# Designing a small helical binder for a Desulfobacteraceae protein

The target is a large polyvalent protein associated domain-containing protein from unclassified Desulfobacteraceae, and the sequence shown may be a single domain of it.

Target sequence: MRIDLKEQELTDNLFRVVKEKYPEIEFVKITRSPDDPSHIWINVAVPEDEDRQIELNQFAAEKEHDILLDYGYWISVIPYSVLSAPAKMISENEYAGSHRIF

Starting binder, 82 residues: MISLKALKEAFKRFLQEVREILRGSRGEDPDEVARKLEEKFEEVVEEVEELFDEEDREAFERFRKGMRDAIPWLYGLVRRRQ

The two are predicted to dock like this:
Amino acid sequence: MRIDLKEQELTDNLFRVVKEKYPEIEFVKITRSPDDPSHIWINVAVPEDEDRQIELNQFAAEKEHDILLDYGYWISVIPYSVLSAPAKMISENEYAGSHRIF
Amino acid sequence: MISLKALKEAFKRFLQEVREILRGSRGEDPDEVARKLEEKFEEVVEEVEELFDEEDREAFERFRKGMRDAIPWLYGLVRRRQ
């Protein structure tokens, strides 16, 4: 997956800001949406508690929207479940196992 | 013409209204909750759209895109209530 320098900066900063507020999230991988390659997904494991998920969604959505309005980059924090295929997701060589952010 | 600050404030208000819908709808049919969320989305988009002219088209499209992006996570959450 190719990420330009501005995309990388905004993506890294978004995850950092959300992780600082919600330290229980865990990074899984960066992907592009299969429906729109301009849409970057930050895939994360999220807490089980519904009220905590609502708070997380609200905080992340606000930051994502600010980025979209200010810069035109479409980057989203996406809840990710590894229950069905954790080995496949861990072994994705081009991103999760050997990712380099440019 | 509408400012980026006004769009950000409209989005914050939308998120607060979504939070109220989610917290007030526990126990409801997930399809009905989804309809309430979609109805709120359309209501807010229409209100903001009335404030735009053609020169604001790009800013409006970013606003609309961001609002629609906020909803899919919430659908998963609502469905897991059942």

The starting site follows a target helix from Glu50 to Asp70 and extends onto a neighboring strand. The binder meets it mainly with helices 1 and 3. All structures and binding outcomes here come from computation, not experiment. Each mutant alters the binder and is built on, and compared with, the best design so far.

## Along the target helix and strand

Q: Would R62A/W73L be expected to hurt the binder's grip?

A: Yes, predicted binding is far weaker. Binder Trp73 lies against target Val46, Leu56, Asn57 and Pro79 and hydrogen-bonds to Gln53, whereas the smaller leucine reaches only Ile78. Ala62 gives up arginine's packing and its hydrogen bond to the backbone of target Leu69. The pose shifts, and either loss could be responsible.

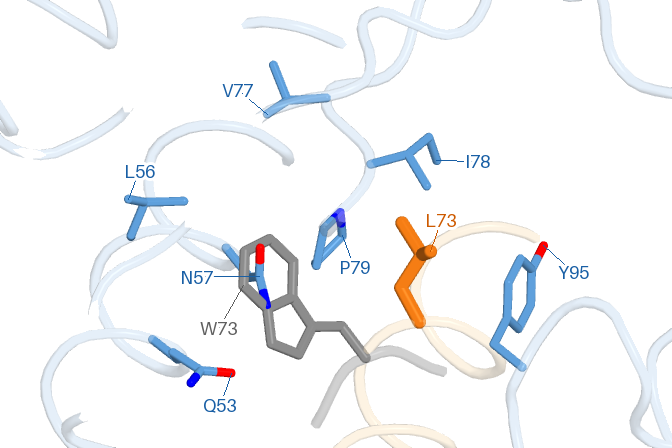
W73L near target Leu56, Asn57, Ile78 and Pro79, with the old side chain gray, the new one orange and target residues blue. In every panel, a dashed line is a polar contact in that particular model; only those that persist from model to model count as bonds in the text.

Q: Is L7A/L15F predicted to bind more strongly?

A: No, it appears to bind more weakly. Ala7 loses leucine's contact with target Leu69. Phe15 trades Leu15's packing on target Ala61 and Glu62 for Asn57, keeping Gln58, and the binder shifts. The ring may fit poorly where leucine sits comfortably.

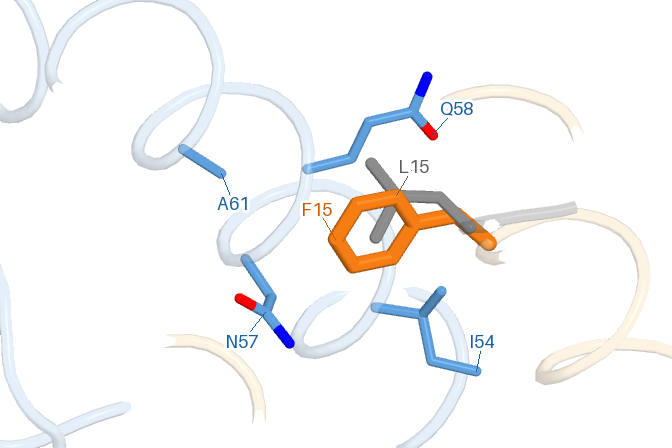
L15F near target Asn57, Gln58 and Ala61, with the old binder laid onto the new pose.

Q: Should F11H/L15Q outperform the best design so far?

A: No, it is predicted to underperform. His11 keeps target Ala61 and His65 but loses Glu62. Gln15 retains the backbone hydrogen bond to target Gln58 but leaves Ala61 and Glu62. This stretch seems to prefer nonpolar cover.

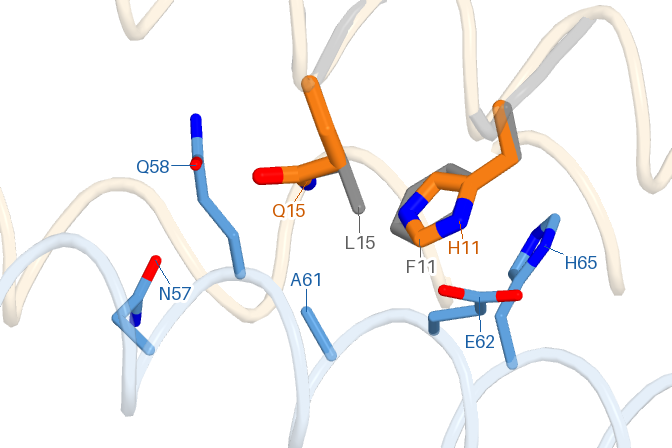
L15Q and F11H near target Gln58, Ala61, Glu62 and His65, with the old binder laid onto the new pose.

Q: Is D69T/A70L a stronger binder in the prediction?

A: Yes, stronger, and both mutations are carried forward. Binder Asp69 hydrogen-bonds to target Ser76 but sits near the like-charged Glu64. Neutral threonine removes that pairing and hydrogen-bonds to target Trp74. Leu70, like alanine, only grazes target Asn57 and Ala61. Relief of repulsion is a plausible cause, though neither mutation is tested alone.

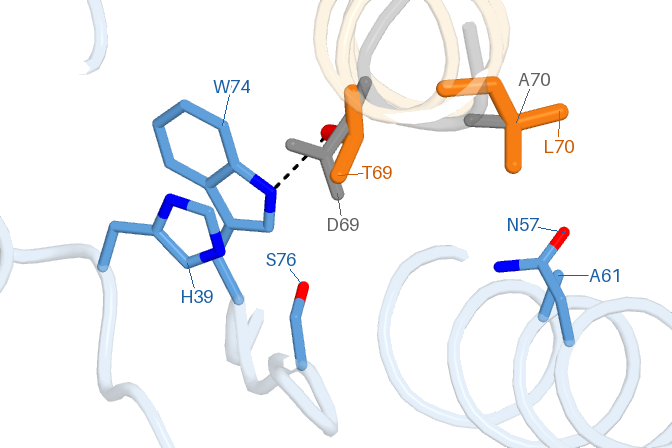
D69T and A70L near target Asn57, Ala61, Trp74 and Ser76, with the old binder laid onto the new pose.

Q: Would F63N/L77R loosen the modelled grip?

A: Yes, considerably. Asn63 hydrogen-bonds to target His65 but lacks phenylalanine's packing there. Arg77 leaves Leu77's contact with target Glu50 for Gln53 and Pro79, and the pose shifts. The new polar contacts apparently cannot replace the nonpolar side chains.

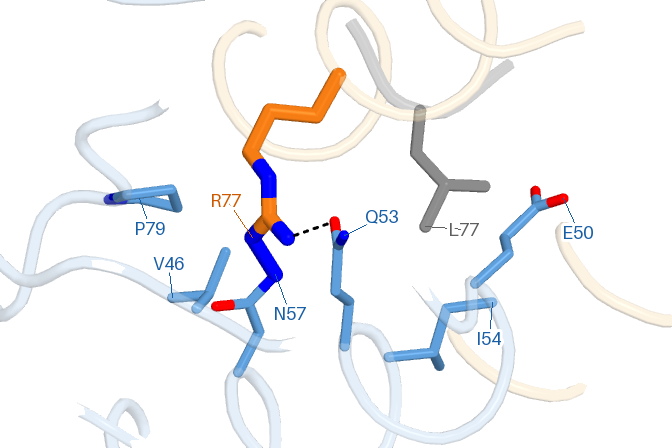
L77R near target Glu50, Gln53 and Pro79.

Q: Is F11L/L22M predicted to bind more tightly?

A: No, it appears weaker. Binder Phe11 spans target Ala61, Glu62 and His65, while leucine reaches only His65. Met22 touches target Ile54 just as Leu22 does, so the missing ring is the likelier cause.

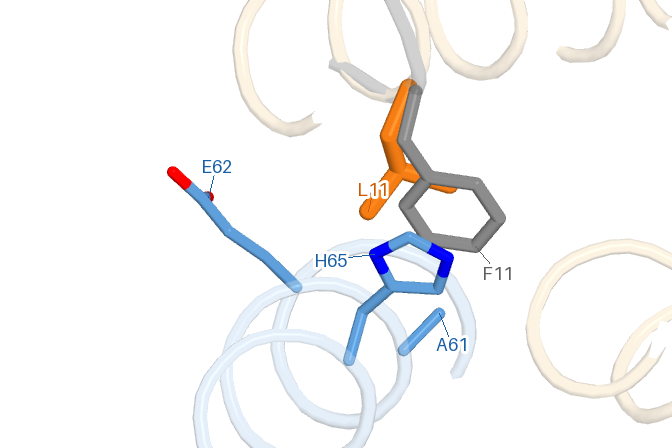
F11L near target Ala61, Glu62 and His65.

Q: Does R62A/I71L outperform the best design so far?

A: No, their predicted binding is alike, and the mutant is not kept. Ala62 still touches target Leu68 but loses Leu69 and Gly72. Neither side chain at binder position 71 makes a lasting contact. Arg62 thus looks dispensable, pointing to W73L as the main problem in R62A/W73L, although the backgrounds differ.

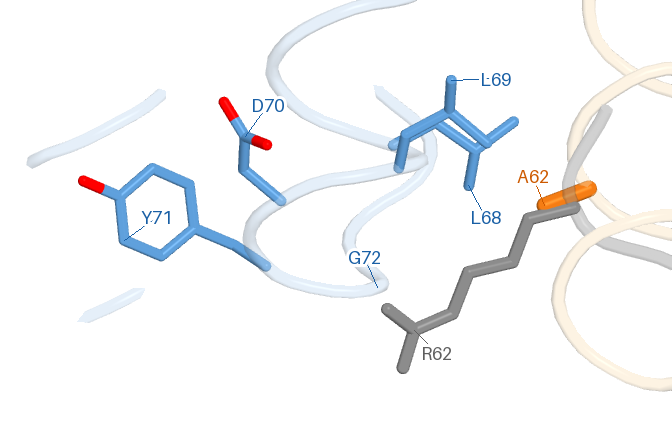
R62A near target Leu68, Leu69 and Gly72.

Q: Is F11L/F41E expected to be a stronger binder?

A: No, a far weaker one. Leu11 again reaches only target His65. Binder position 41 has no stable target contact before or after, so its contacts do not explain the steeper fall than with F11L/L22M. A charge replacing phenylalanine may disturb the binder's own core.

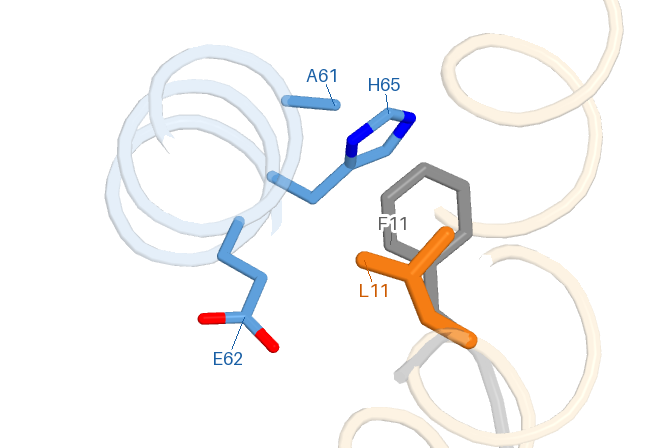
F11L beside target Ala61, Glu62 and His65.

## The helix end and the target's C-terminal region

Q: Would L4K/R64K hurt predicted binding?

A: No, it would improve it, and both mutations are carried forward. Binder Leu4 only brushes target Leu69 and Asp70. Lys4 lies against Leu69 and hydrogen-bonds to its backbone, which may suit the exposed carbonyls at a helix end. Position 64 stays off the target. Binder Ile71 and Pro72 also gain target His99 and Tyr95, respectively, so the benefit may not be local.

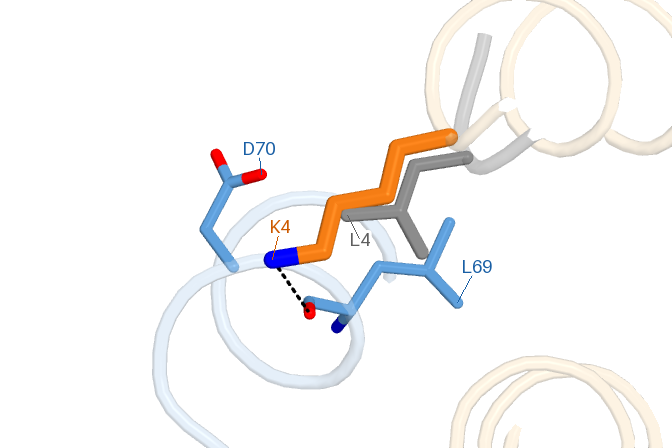
L4K near target Leu69 and Asp70.

Q: Is L70Q/I71R predicted to bind more strongly?

A: No, it appears comparable and is not kept. Gln70 adds a hydrogen bond to target Asn57, which leucine scarcely touches. Arg71 exchanges isoleucine's contacts with target Tyr95 and His99 for Phe102. Gains and losses may cancel.

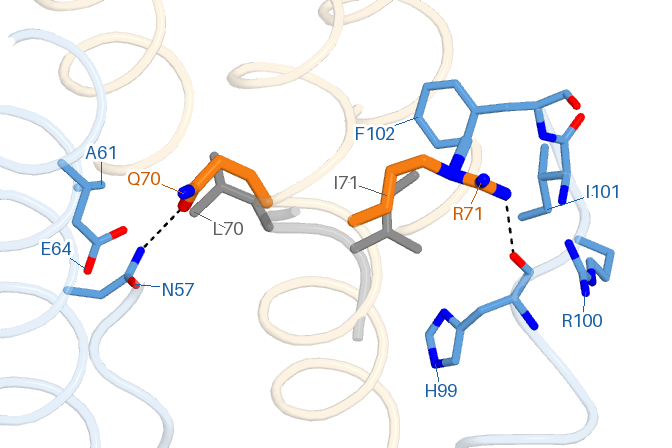
I71R and L70Q near target Asn57, His99 and Phe102.

Q: Should L15G/E38K outperform the best design so far?

A: No, it is predicted to underperform. Glycine strips away Leu15's packing on target Gln58, Ala61 and Glu62, and tends to destabilize helices. Lys38 touches target Phe102 where glutamate touches Ile101. Every replacement of Leu15 tried accompanies weaker predicted binding, though always alongside another mutation.

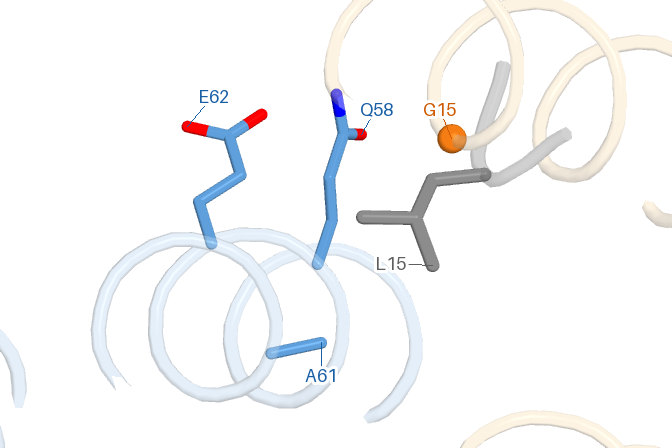
L15G near target Gln58, Ala61 and Glu62.

Q: Is A34Y/R62A/G76Q a stronger binder in the prediction?

A: Yes, stronger, and all three mutations are carried forward. Tyr34 reaches target Phe102, which alanine does not. Gln76 hydrogen-bonds to target Gln53 and rests on Pro79, whereas glycine only skims Tyr95. Ala62 again sheds arginine's contacts, while binder Phe41 gains target Ile101. The added side chains at 34 and 76 probably help, but their shares cannot be separated.

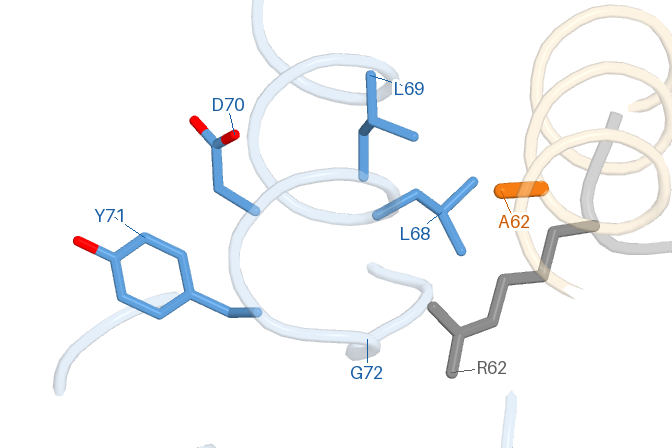
R62A beside target Leu68, Leu69 and Gly72.

## Around binder helix 3

Q: Would P72M/R80K weaken the modelled grip?

A: Yes, it would. Binder Pro72 nestles against target Ile78 and Tyr95, and Arg80 against Val82. Neither replacement holds a target contact. Proline's compact ring may fit here in a way that flexible methionine does not.

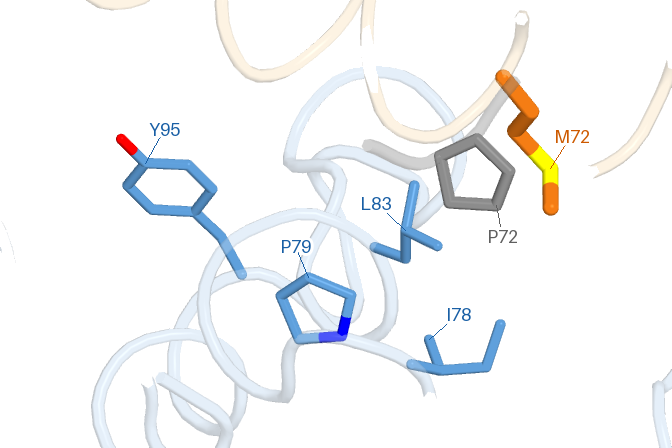
P72M near target Ile78 and Tyr95.

Q: Is L7V/L74P/R80E predicted to bind more tightly?

A: No, it appears far weaker. Val7 preserves leucine's contact with target Leu69. Pro74 loses Leu74's packing on target Phe102, and Glu80 loses Arg80's on Val82. Another proline so close to binder Pro72 could distort helix 3, and Pro72 does lose target Ile78.

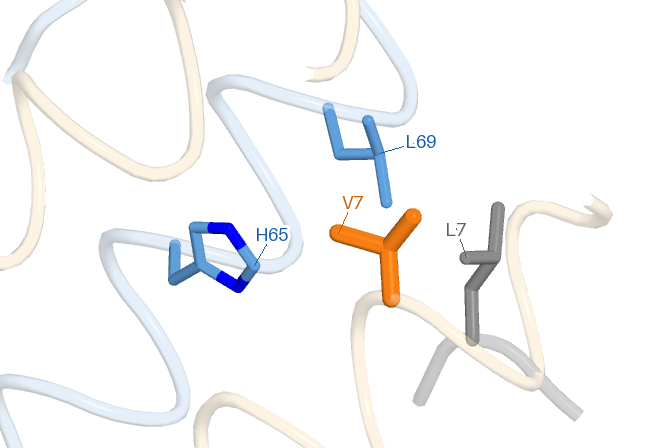
L7V near target His65 and Leu69.

Q: Does I71L/P72S/R79L outperform the best design so far?

A: No, it underperforms in the prediction. All three positions disengage: Ile71 from target Ile101 and Phe102, Pro72 from Ile78 and Tyr95, and Arg79 from its salt bridge with Glu94. I71L appears harmless in R62A/I71L, but there the isoleucine has no contact to lose.

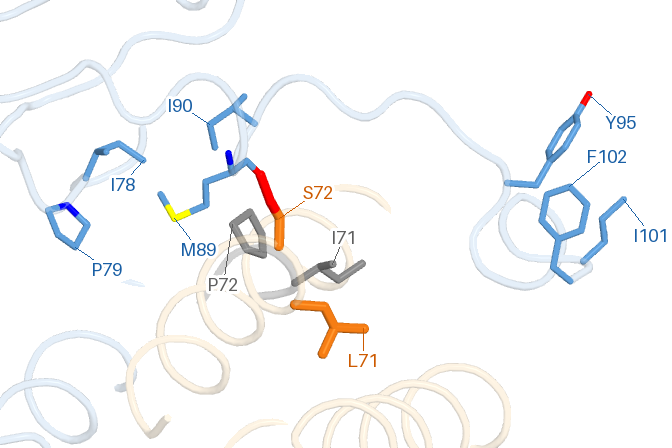
P72S and I71L near target Ile78, Tyr95, Ile101 and Phe102.

Q: Is K4Y/W73V/R79K expected to be a stronger binder?

A: No, a much weaker one, with a shifted pose. Binder Trp73 covers target Val46, Leu56, Asn57, Val77 and Pro79 and hydrogen-bonds to the Val77 backbone. Valine retains only Pro79. Lys79 keeps the charge but loses the bridge to target Glu94. Tyr4 packs against target Leu69, which Lys4 by now hardly touches. As with W73L, losing the large ring is the leading suspect.

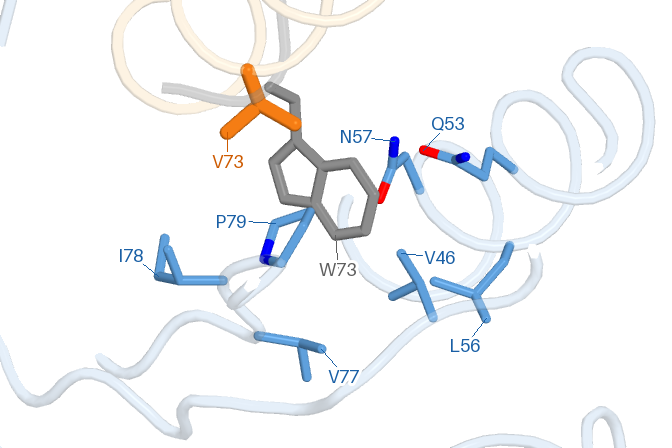
W73V near target Val46, Leu56, Asn57, Val77 and Pro79.

Q: Would K12H/P72V/Y75N hurt predicted binding?

A: Yes, it would weaken it. His12 keeps lysine's packing on target Glu62 and adds a hydrogen bond. However, Val72 loses target Ile78 and Tyr95, and the short Asn75 loses tyrosine's packing and hydrogen bond with Glu94. Methionine, serine and valine all fail to reproduce Pro72's contacts, suggesting that its shape matters.

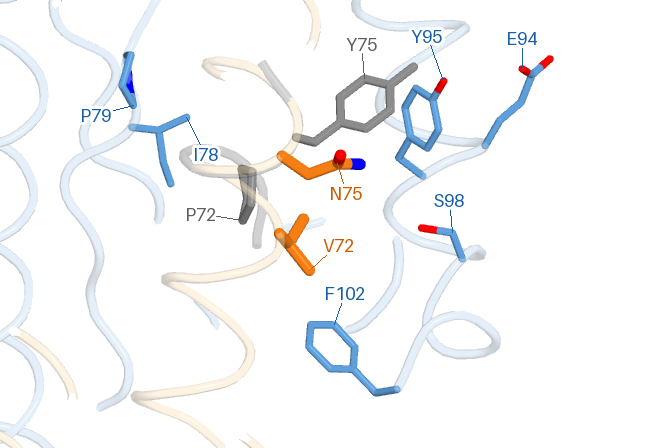
P72V and Y75N near target Ile78, Glu94 and Tyr95.

## The resulting interface

The best design overall combines L4K/A34Y/R62A/R64K/D69T/A70L/G76Q. It is predicted to bind far better than the start, with a confidently modelled interface.

Final binder: MISKKALKEAFKRFLQEVREILRGSRGEDPDEVYRKLEEKFEEVVEEVEELFDEEDREAFEAFKKGMRTLIPWLYQLVRRRQ

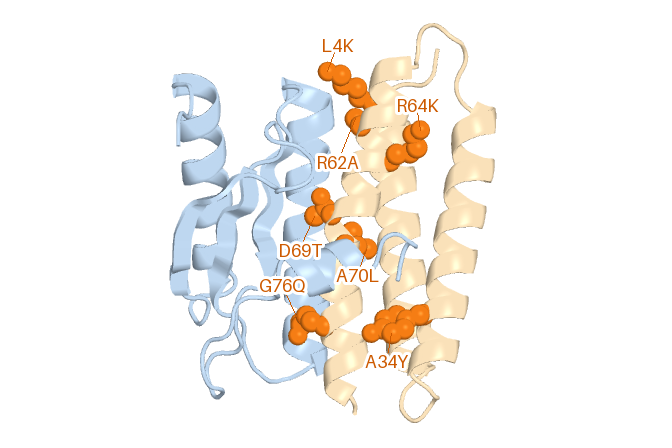
The whole final complex, with the target pale blue, the binder pale orange and side chains that differ from the start as orange spheres.

## What this target wants from a binder

Because mutations come in groups, these preferences are inferences. The predictions favor a large aromatic at binder position 73, where tryptophan bridges the target's helix and strand. On helix 1, they favor phenylalanine at 11 and leucine at 15, covering the target from Gln58 to His65.

They also favor nonpolar cover for target Ile101 and Phe102, supplied by binder Tyr34, Leu37, Phe41, Ile71 and Leu74, and proline at 72 against target Ile78 and Tyr95. Useful polar partners appear to be neutral Thr69 by the target strand, Gln76 by target Gln53, and Tyr75 and Arg79 by target Glu94. Binder Lys8, Arg26 and Arg81 complement the acidic ends of the target helix, while position 62 can be small.

The predictions argue against shrinking binder residues 11 or 73, replacing Leu15 or Pro72, and placing an acid at 69 near target Glu64. Glutamate at 41, proline at 74 and the F63N/L77R pair all belong to mutants with far weaker predicted binding and are best avoided.